User: The target is the ribonuclease VapC from the Patescibacteria group.

Target sequence: MKSYLIETSVIIDYLKGKEQAKILVDSLKGHLTSSYFCLAELYEGIRRVKEHKTHEQAALMYFHSLRIVYGLDMQIAKKFGELRARLKKHGAVIEDIDLFLAATCLVYDLTLVTFNKRHFSHVEELEIL

Starting minibinder: QIKRYRLEGASPAVRRIFRRVQRDYFEEGGEENERLYQRAIALARENGFPVLAAPDEEDDDDW

Modelled complex:
């Protein structure tokens, strides 16, 4: 059974009802997961609109519908360091949250689901949808 | 077996999420899908959404 990490860009569009995101997420055969880093990014957006309890309710309902929500652990931290060192050696730049998501996917054998595939292009072993 | 429910008063996003979790419970089953469906029901109630027994499976439930 395949497991997928649904990244922030896809979650946002899914909650907005965008057709591409609905088709993508609802078509996945397997276990849906995400990361608390993605939830943190969602809360940043929710706080900007202020007093939109509806947005928070939808985000929390979505996260509670997932099989696993990954945090930070020792294996992810080790993988993050390995990836960052390799990327720096080749002059590649990637944001910290994106690298933590990549590390999470590699440690737990997850396929990353994102609309921002270019952000992850330097992590060649990563399976991306 | 947990009853088939529908939500009222919830946003389209919340209803879509609930229907997907419910579908997985009824179509695939298993302990984890049951846990997720029970959690979705509880969370809907905590948020104040009316949780109503749905009619038997019919074509109009797909709309």
């Amino acid at each position: 059974m395949k497991s997928y990490l649904i990244e922030t860009s896809v979650i946002i569009d899914y909650l907005k009802g965008k057709e591409q995101a609905k088709i993508l997420v609802d078509s996945l055969k397997g276990h849906l997961t995400s990361s608390y880093f993605c939830l943190a990014e969602l809360y940043e957006g929710i706080r900007r609109v202020k007093e939109h309890k509806t947005h928070e309710q939808a985000a929390l309902m979505y996260f509670h519908s997932l099989r696993i929500v990954y945090g930070l652990d020792m294996q992810i931290a080790k993988k993050f360091g390995e990836l960052r060192a390799r990327l720096k050696k080749h002059g590649a730049v990637i944001e910290d949250i994106d690298l933590f998501l990549a590390a999470t996917c590699l440690v737990y054998d997850l396929t990353l689901v994102t609309f921002n595939k270019r952000h992850f292009s330097h992590v060649e072993e990563l399976e991306i949808l | 077996q947990i009853k088939r429910y529908r939500l009222e008063g919830a946003s389209p996003a919340v209803r879509r999420i609930f229907r997907r979790v419910q579908r997985d419970y009824f179509e695939e089953g298993g302990e984890e899908n049951e846990r997720l469906y029970q959690r979705a029901i509880a969370l809907a109630r905590e948020n104040g959404f009316p949780v109503l027994a749905a009619p038997d499976e019919e074509d109009d439930d797909d709309w």

Advisor: The structures and binding effects described here may be plausible, but all are computed, not measured.

User: What does E32R do to the binder?

Advisor: Glu32, in the binder's second helix, rests against target Arg67. The variant comes out far behind the start in the prediction, with no reliable binding arrangement. Placing a positive charge beside Arg67 probably turns attraction into repulsion.

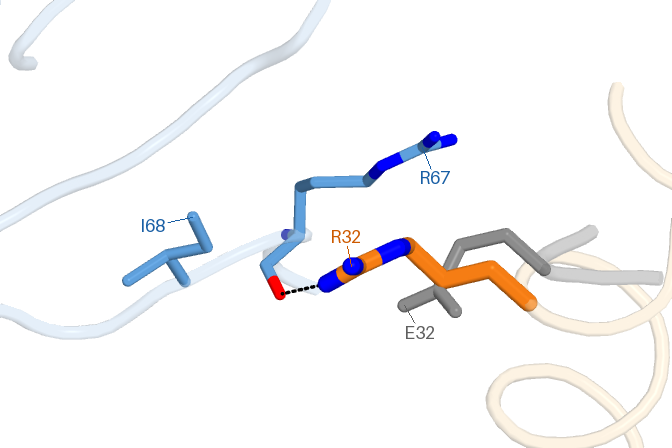
E32R beside target Arg67 and Ile68, with the old side chain gray, the new one orange and target residues blue. Only one of the repeated predictions is pictured each time, with dashes for its possible hydrogen bonds; the text follows the consensus of the predictions, so the two can differ.

User: What about L36R?

Advisor: Leu36, also in helix 2, grazes target His64, Ser65 and Leu66. The modelled interface deteriorates. Arg36 hydrogen-bonds to the backbone of target Ser65, and binder Arg20 to that of target Val25, so the contacts leave the decline unexplained.

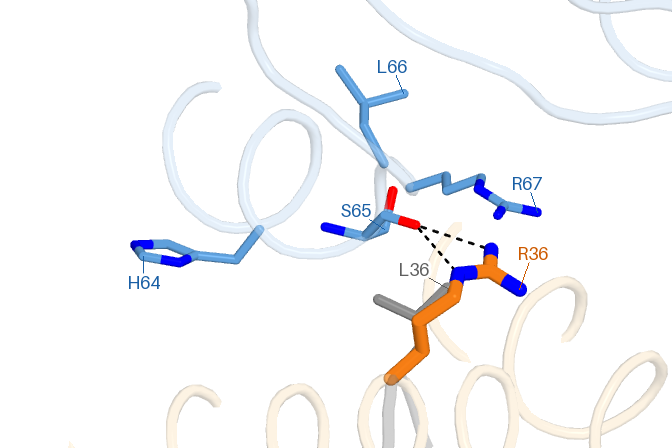
L36R with target His64, Ser65, Leu66 and Arg67.

User: How does V14A fare?

Advisor: Val14, in helix 1, sits against target Ala58 and Met61. The mutation is predicted to diminish binding sharply, leaving the binder's placement uncertain. Alanine is probably too small to cover this hydrophobic patch.

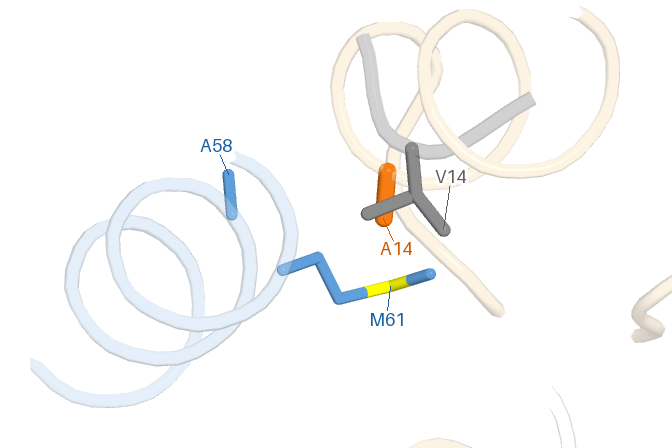
V14A with target Ala58 and Met61.

User: And R16L+I17W+R20I+A40M?

Advisor: In helix 1, Arg16 contacts target Tyr14 and Lys22, Ile17 lies against target Met61 and Tyr62, and Arg20 hydrogen-bonds to target Ser65. Ala40, in helix 2, skims Met61. The variant underperforms badly in silico and yields no dependable complex. Lost hydrogen bonds or crowding could be responsible, but no mutation can be singled out.

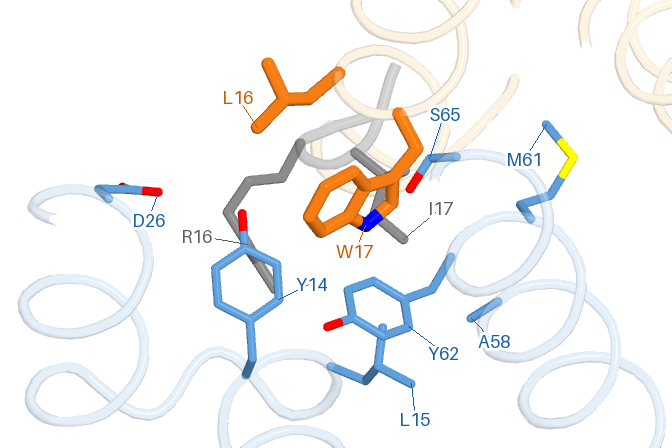
I17W and R16L amid target residues including Tyr14, Met61 and Tyr62.

User: What happens with S11Y+R16V+R20N+A44M?

Advisor: Loop residue Ser11 brushes target Thr54, and Ala44 in helix 2 brushes target Met61. The two arginines hydrogen-bond to the target's Tyr14 backbone and Ser65. This combination falls far behind in the prediction, with no settled docking. Shortening both arginines while enlarging two small residues may spoil the fit.

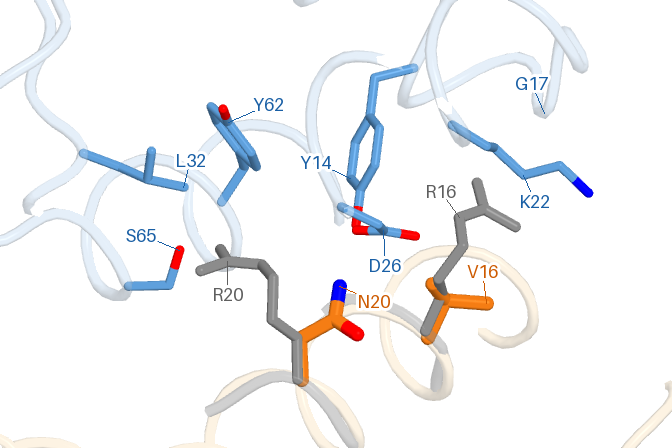
R16V and R20N, overlaid on the earlier design's pose, near target Tyr14, Lys22, Asp26 and Ser65.

User: What about A13W+E32D+L36Q+A40M?

Advisor: Ala13, in helix 1, meets target Leu15. Binder Glu32 meets target Arg67, while Leu36 and Ala40 lightly touch the target between Met61 and Leu66. The modelled interface deteriorates severely, and no clear binding mode emerges. Tryptophan may not fit alanine's space, though the other mutations could matter as much.

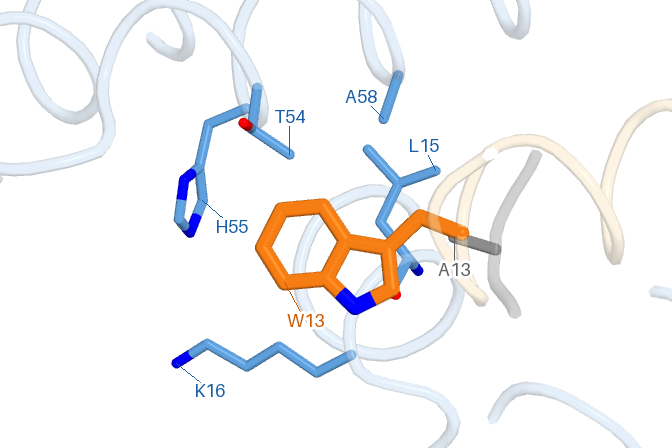
A13W among target residues including Leu15, Thr54 and Ala58.

User: What does L36P do?

Advisor: It replaces the leucine at the edge of target His64, Ser65 and Leu66. Predicted binding diminishes greatly, and the binder cannot be placed reliably. Proline lacks a backbone amide hydrogen and probably disrupts helix 2.

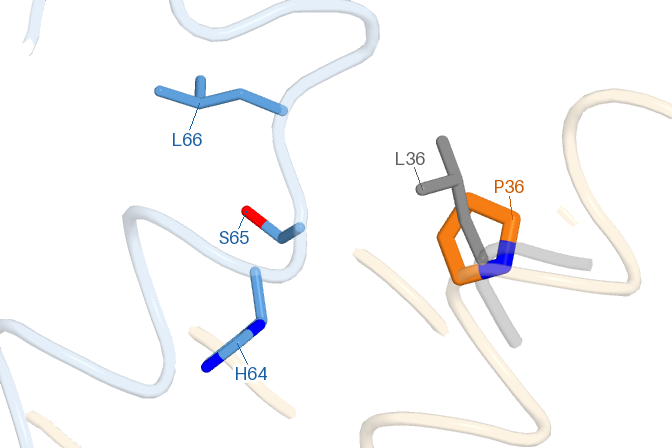
L36P with target His64, Ser65 and Leu66.

User: And R23M?

Advisor: Arg23, in helix 1, only just reaches target Asp26. The variant underperforms in silico. Met23 makes no consistent target contact, and a loose attraction between opposite charges may have been lost.

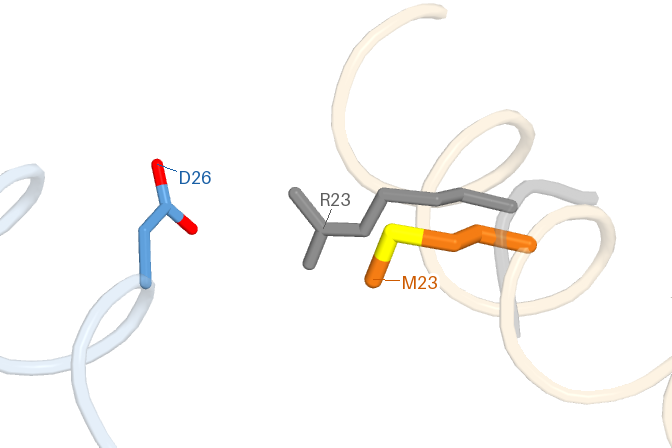
R23M with target Asp26.

User: How does V14E compare?

Advisor: This replaces the valine covering target Ala58 and Met61. It comes out far behind in the prediction, without a trustworthy placement. Burying a charge on that nonpolar surface is probably costly. The starting design remains the incumbent.

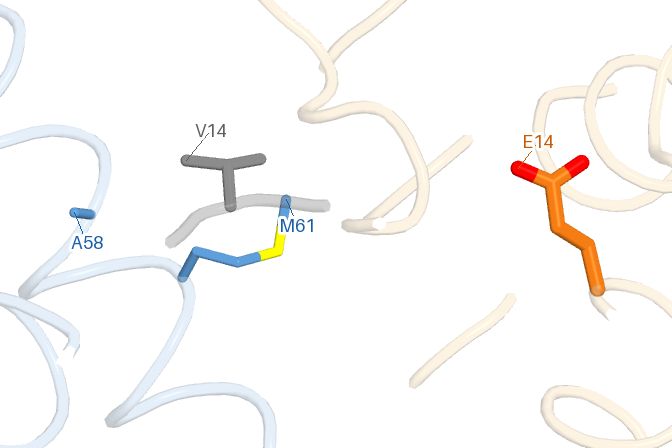
V14E, overlaid on the earlier design's pose, with target Ala58 and Met61.

User: What about N47L?

Advisor: Asn47, in helix 2, lies against target Gln57. The modelled interface improves greatly, making this variant the incumbent. Leu47 keeps that contact and reaches target Met61, plausibly extending the hydrophobic face. Elsewhere, binder Glu32 gains a salt bridge to target Arg67, Arg39 a hydrogen bond to the target's Leu66 backbone, and Leu43 a contact with target Leu60.

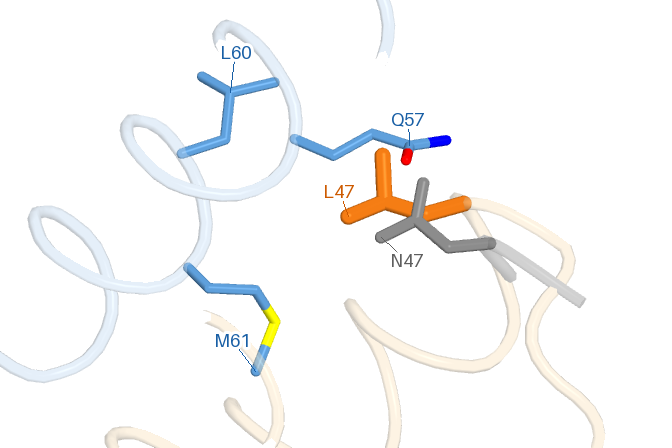
N47L with target Gln57, Leu60 and Met61.

User: What does R39Y do on that background?

Advisor: Arg39, in helix 2, leans on target His64 and hydrogen-bonds to the backbones of His64 and Leu66. The variant heavily underperforms the incumbent in silico. Tyr39 holds no stable contact, and binder Leu43 loses target Leu60. Tyrosine presumably cannot reproduce arginine's bonding to backbone carbonyls.

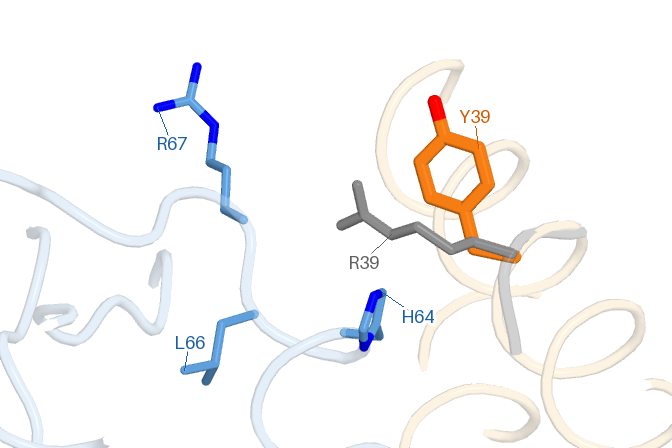
R39Y with target His64, Leu66 and Arg67.

User: And A44E?

Advisor: Binder Ala44 makes glancing contact with target Met61. The mutation is predicted to diminish binding steeply, and no convincing complex forms. A larger, charged side chain probably suits this hydrophobic neighborhood poorly.

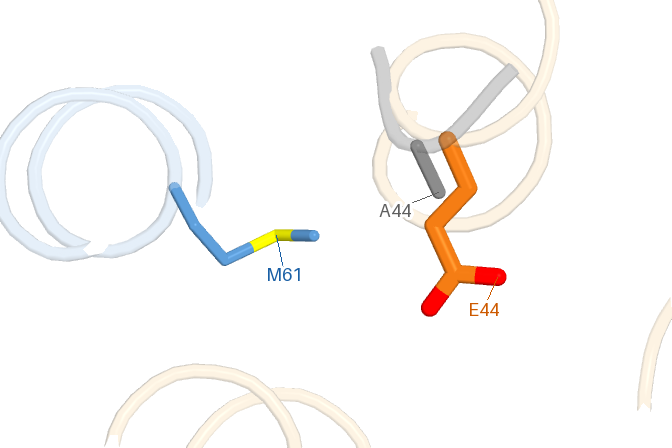
A44E with target Met61.

User: How does L43W fare?

Advisor: Leu43, in helix 2, nestles against target Leu60, Met61 and His64. The prediction is about level, so the incumbent stays. Trp43 touches the same residues, while binder Arg39 stops leaning on His64. The site seems to accept extra bulk without rewarding it.

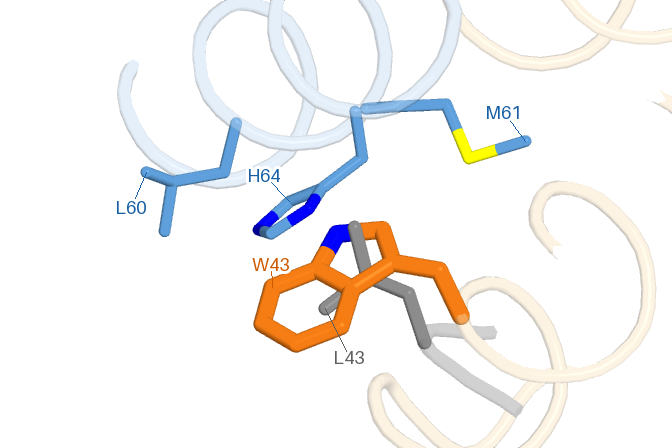
L43W with target Leu60, Met61 and His64.

User: What about A40V?

Advisor: Binder Ala40 scarcely reaches target Met61. The variant comes out ahead in the prediction and becomes the incumbent. Val40 presses against target Met61 and Ser65, although binder Phe18 and Leu47 lose their contacts with Met61. A modestly larger hydrophobic group probably fills a gap.

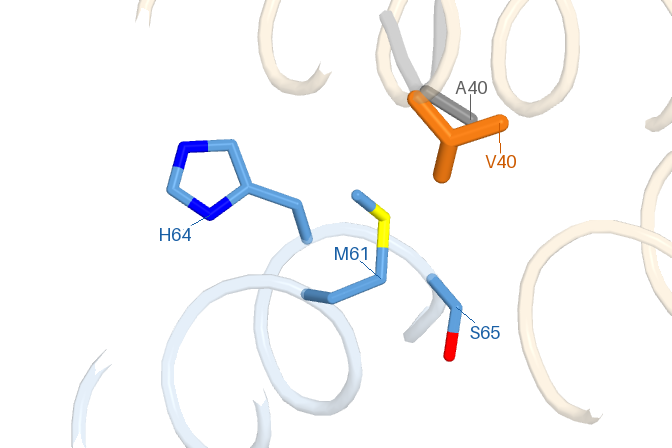
A40V with target Met61, His64 and Ser65.

User: And V14M?

Advisor: Binder Val14 still covers target Ala58 and Met61. The modelled interface holds about steady, and the incumbent is kept. Met14 retains the Met61 contact but not Ala58, suggesting that another medium-sized nonpolar residue serves as well.

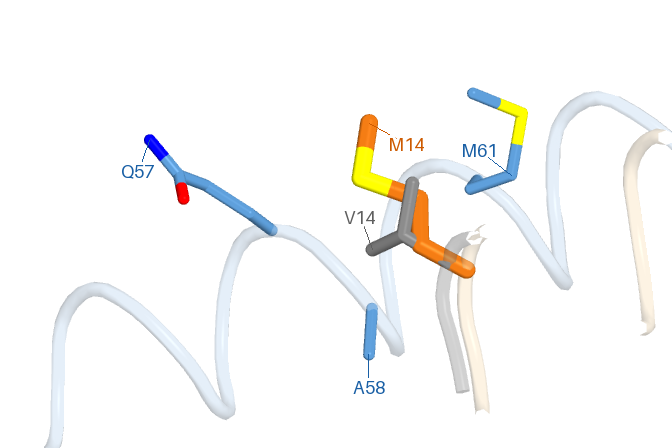
V14M with target Gln57, Ala58 and Met61.

User: What happens with S11N+R16G+L43Y+F49W?

Advisor: Ser11 grazes target Thr54, Arg16 engages target Tyr14 and Lys22, Leu43 covers target Leu60, Met61 and His64, and loop residue Phe49 meets target Gln57. The variant falls far behind in the prediction. Tyr43 keeps leucine's partners and Trp49 adds Met61, but Asn11 and Gly16 only brush target Ala58 and Tyr14, respectively. Binder Ile17 shifts from Met61 to Tyr14. Glycine loses a hydrogen bond and may loosen helix 1, though its effect is not isolated.

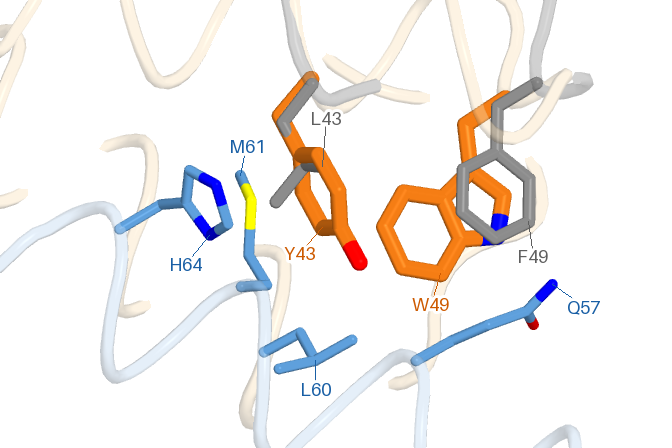
L43Y and F49W with target Gln57, Leu60, Met61 and His64.

User: How about V14M+R16H+I17T+D24R?

Advisor: All lie in helix 1. Val14 contacts target Ala58 and Met61, Arg16 target Tyr14 and Lys22, and Ile17 target Met61 and Tyr62, while Asp24 has no regular partner. The variant outperforms the incumbent in silico and replaces it. Met14 and Thr17 both touch Met61. His16 stays against Tyr14 and Lys22 and hydrogen-bonds to target Asp26, and Arg24 bonds to the backbone of target Gly30. These polar contacts may help, as may less positive charge near Lys22. V14M alone made little difference, but the credit cannot be divided further.

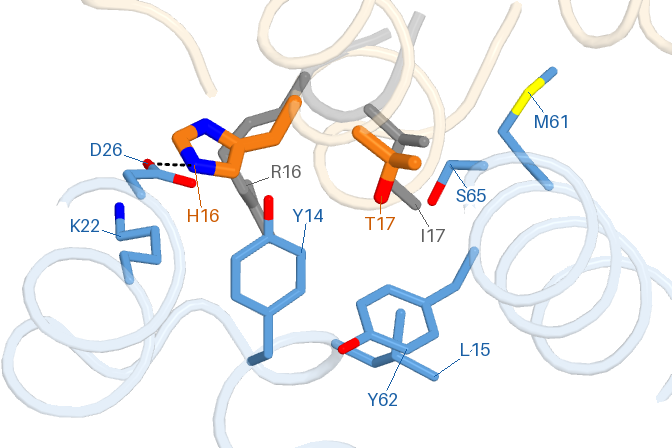
R16H and I17T amid target residues including Tyr14, Lys22, Asp26 and Met61.

User: What does the reversal M14V do?

Advisor: Binder Met14 rests on target Met61. Predicted binding is essentially unchanged, so methionine stays. Val14 touches target Gln57, Ala58 and Met61, while binder Glu32 loses its salt bridge to target Arg67. Valine and methionine again appear interchangeable.

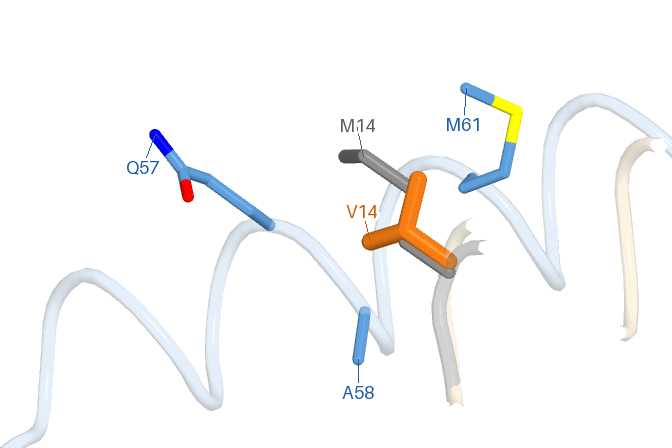
M14V with target Gln57, Ala58 and Met61.

User: And M14Y?

Advisor: This replaces the same methionine against target Met61. The modelled interface deteriorates greatly. The new tyrosine touches target Gln57, Ala58 and Met61, just as valine does, so the contacts do not explain the drop. Its rigid ring or polar hydroxyl may fit poorly.

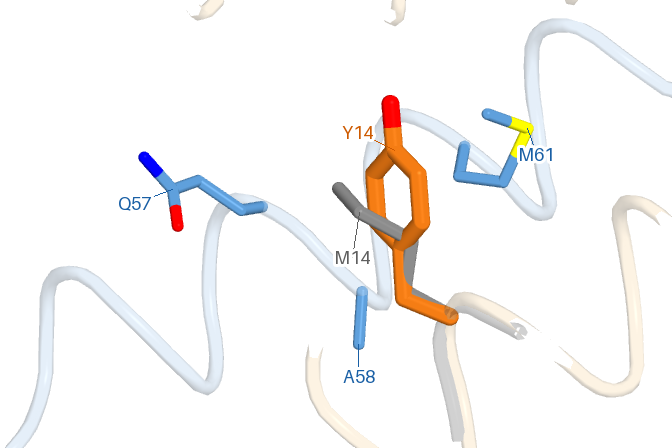
M14Y with target Gln57, Ala58 and Met61.

User: Which design ranks highest overall?

Advisor: The one carrying V14M+R16H+I17T+D24R+A40V+N47L, which comes out far ahead of the start in the prediction and has a confidently modelled interface.

Its sequence: QIKRYRLEGASPAMRHTFRRVQRRYFEEGGEENERLYQRVIALARELGFPVLAAPDEEDDDDW

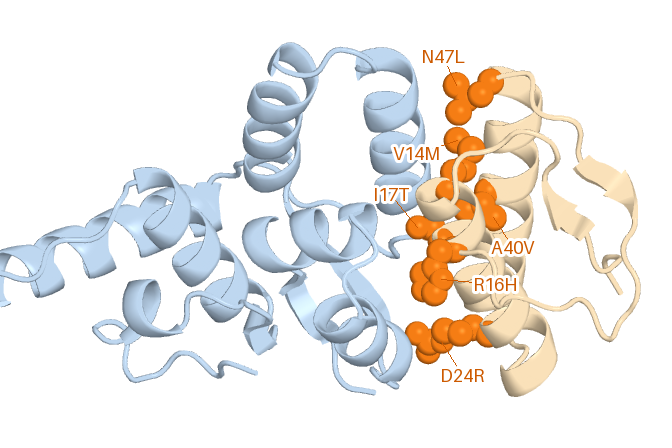
The whole final complex, with the target pale blue, the binder pale orange and side chains that differ from the start as orange spheres.

User: What does this target want from a binder?

Advisor: The predictions favor well-fitted hydrophobic cover around target Met61 and its helical neighbors. On the binder, that means valine or methionine at 14, valine at 40, leucine or tryptophan at 43, and leucine at 47.

Around that patch they favor matched polar groups: Glu32 facing target Arg67, Arg39 bonding to the target backbone at His64 and Leu66, and Arg23 near target Asp26. In the top design, Arg20 also bonds to target Tyr14 and Ser65 and forms a salt bridge with Asp26. Binder His16, Thr17 and Arg24 are supported only as a group.

The predictions argue against glutamate at binder positions 14 or 44, alanine or tyrosine at 14, a positive charge at 32, arginine or proline at 36, and tyrosine at 39. Extra contacts alone do not ensure stronger predicted binding, since size, charge and helix stability all appear to matter.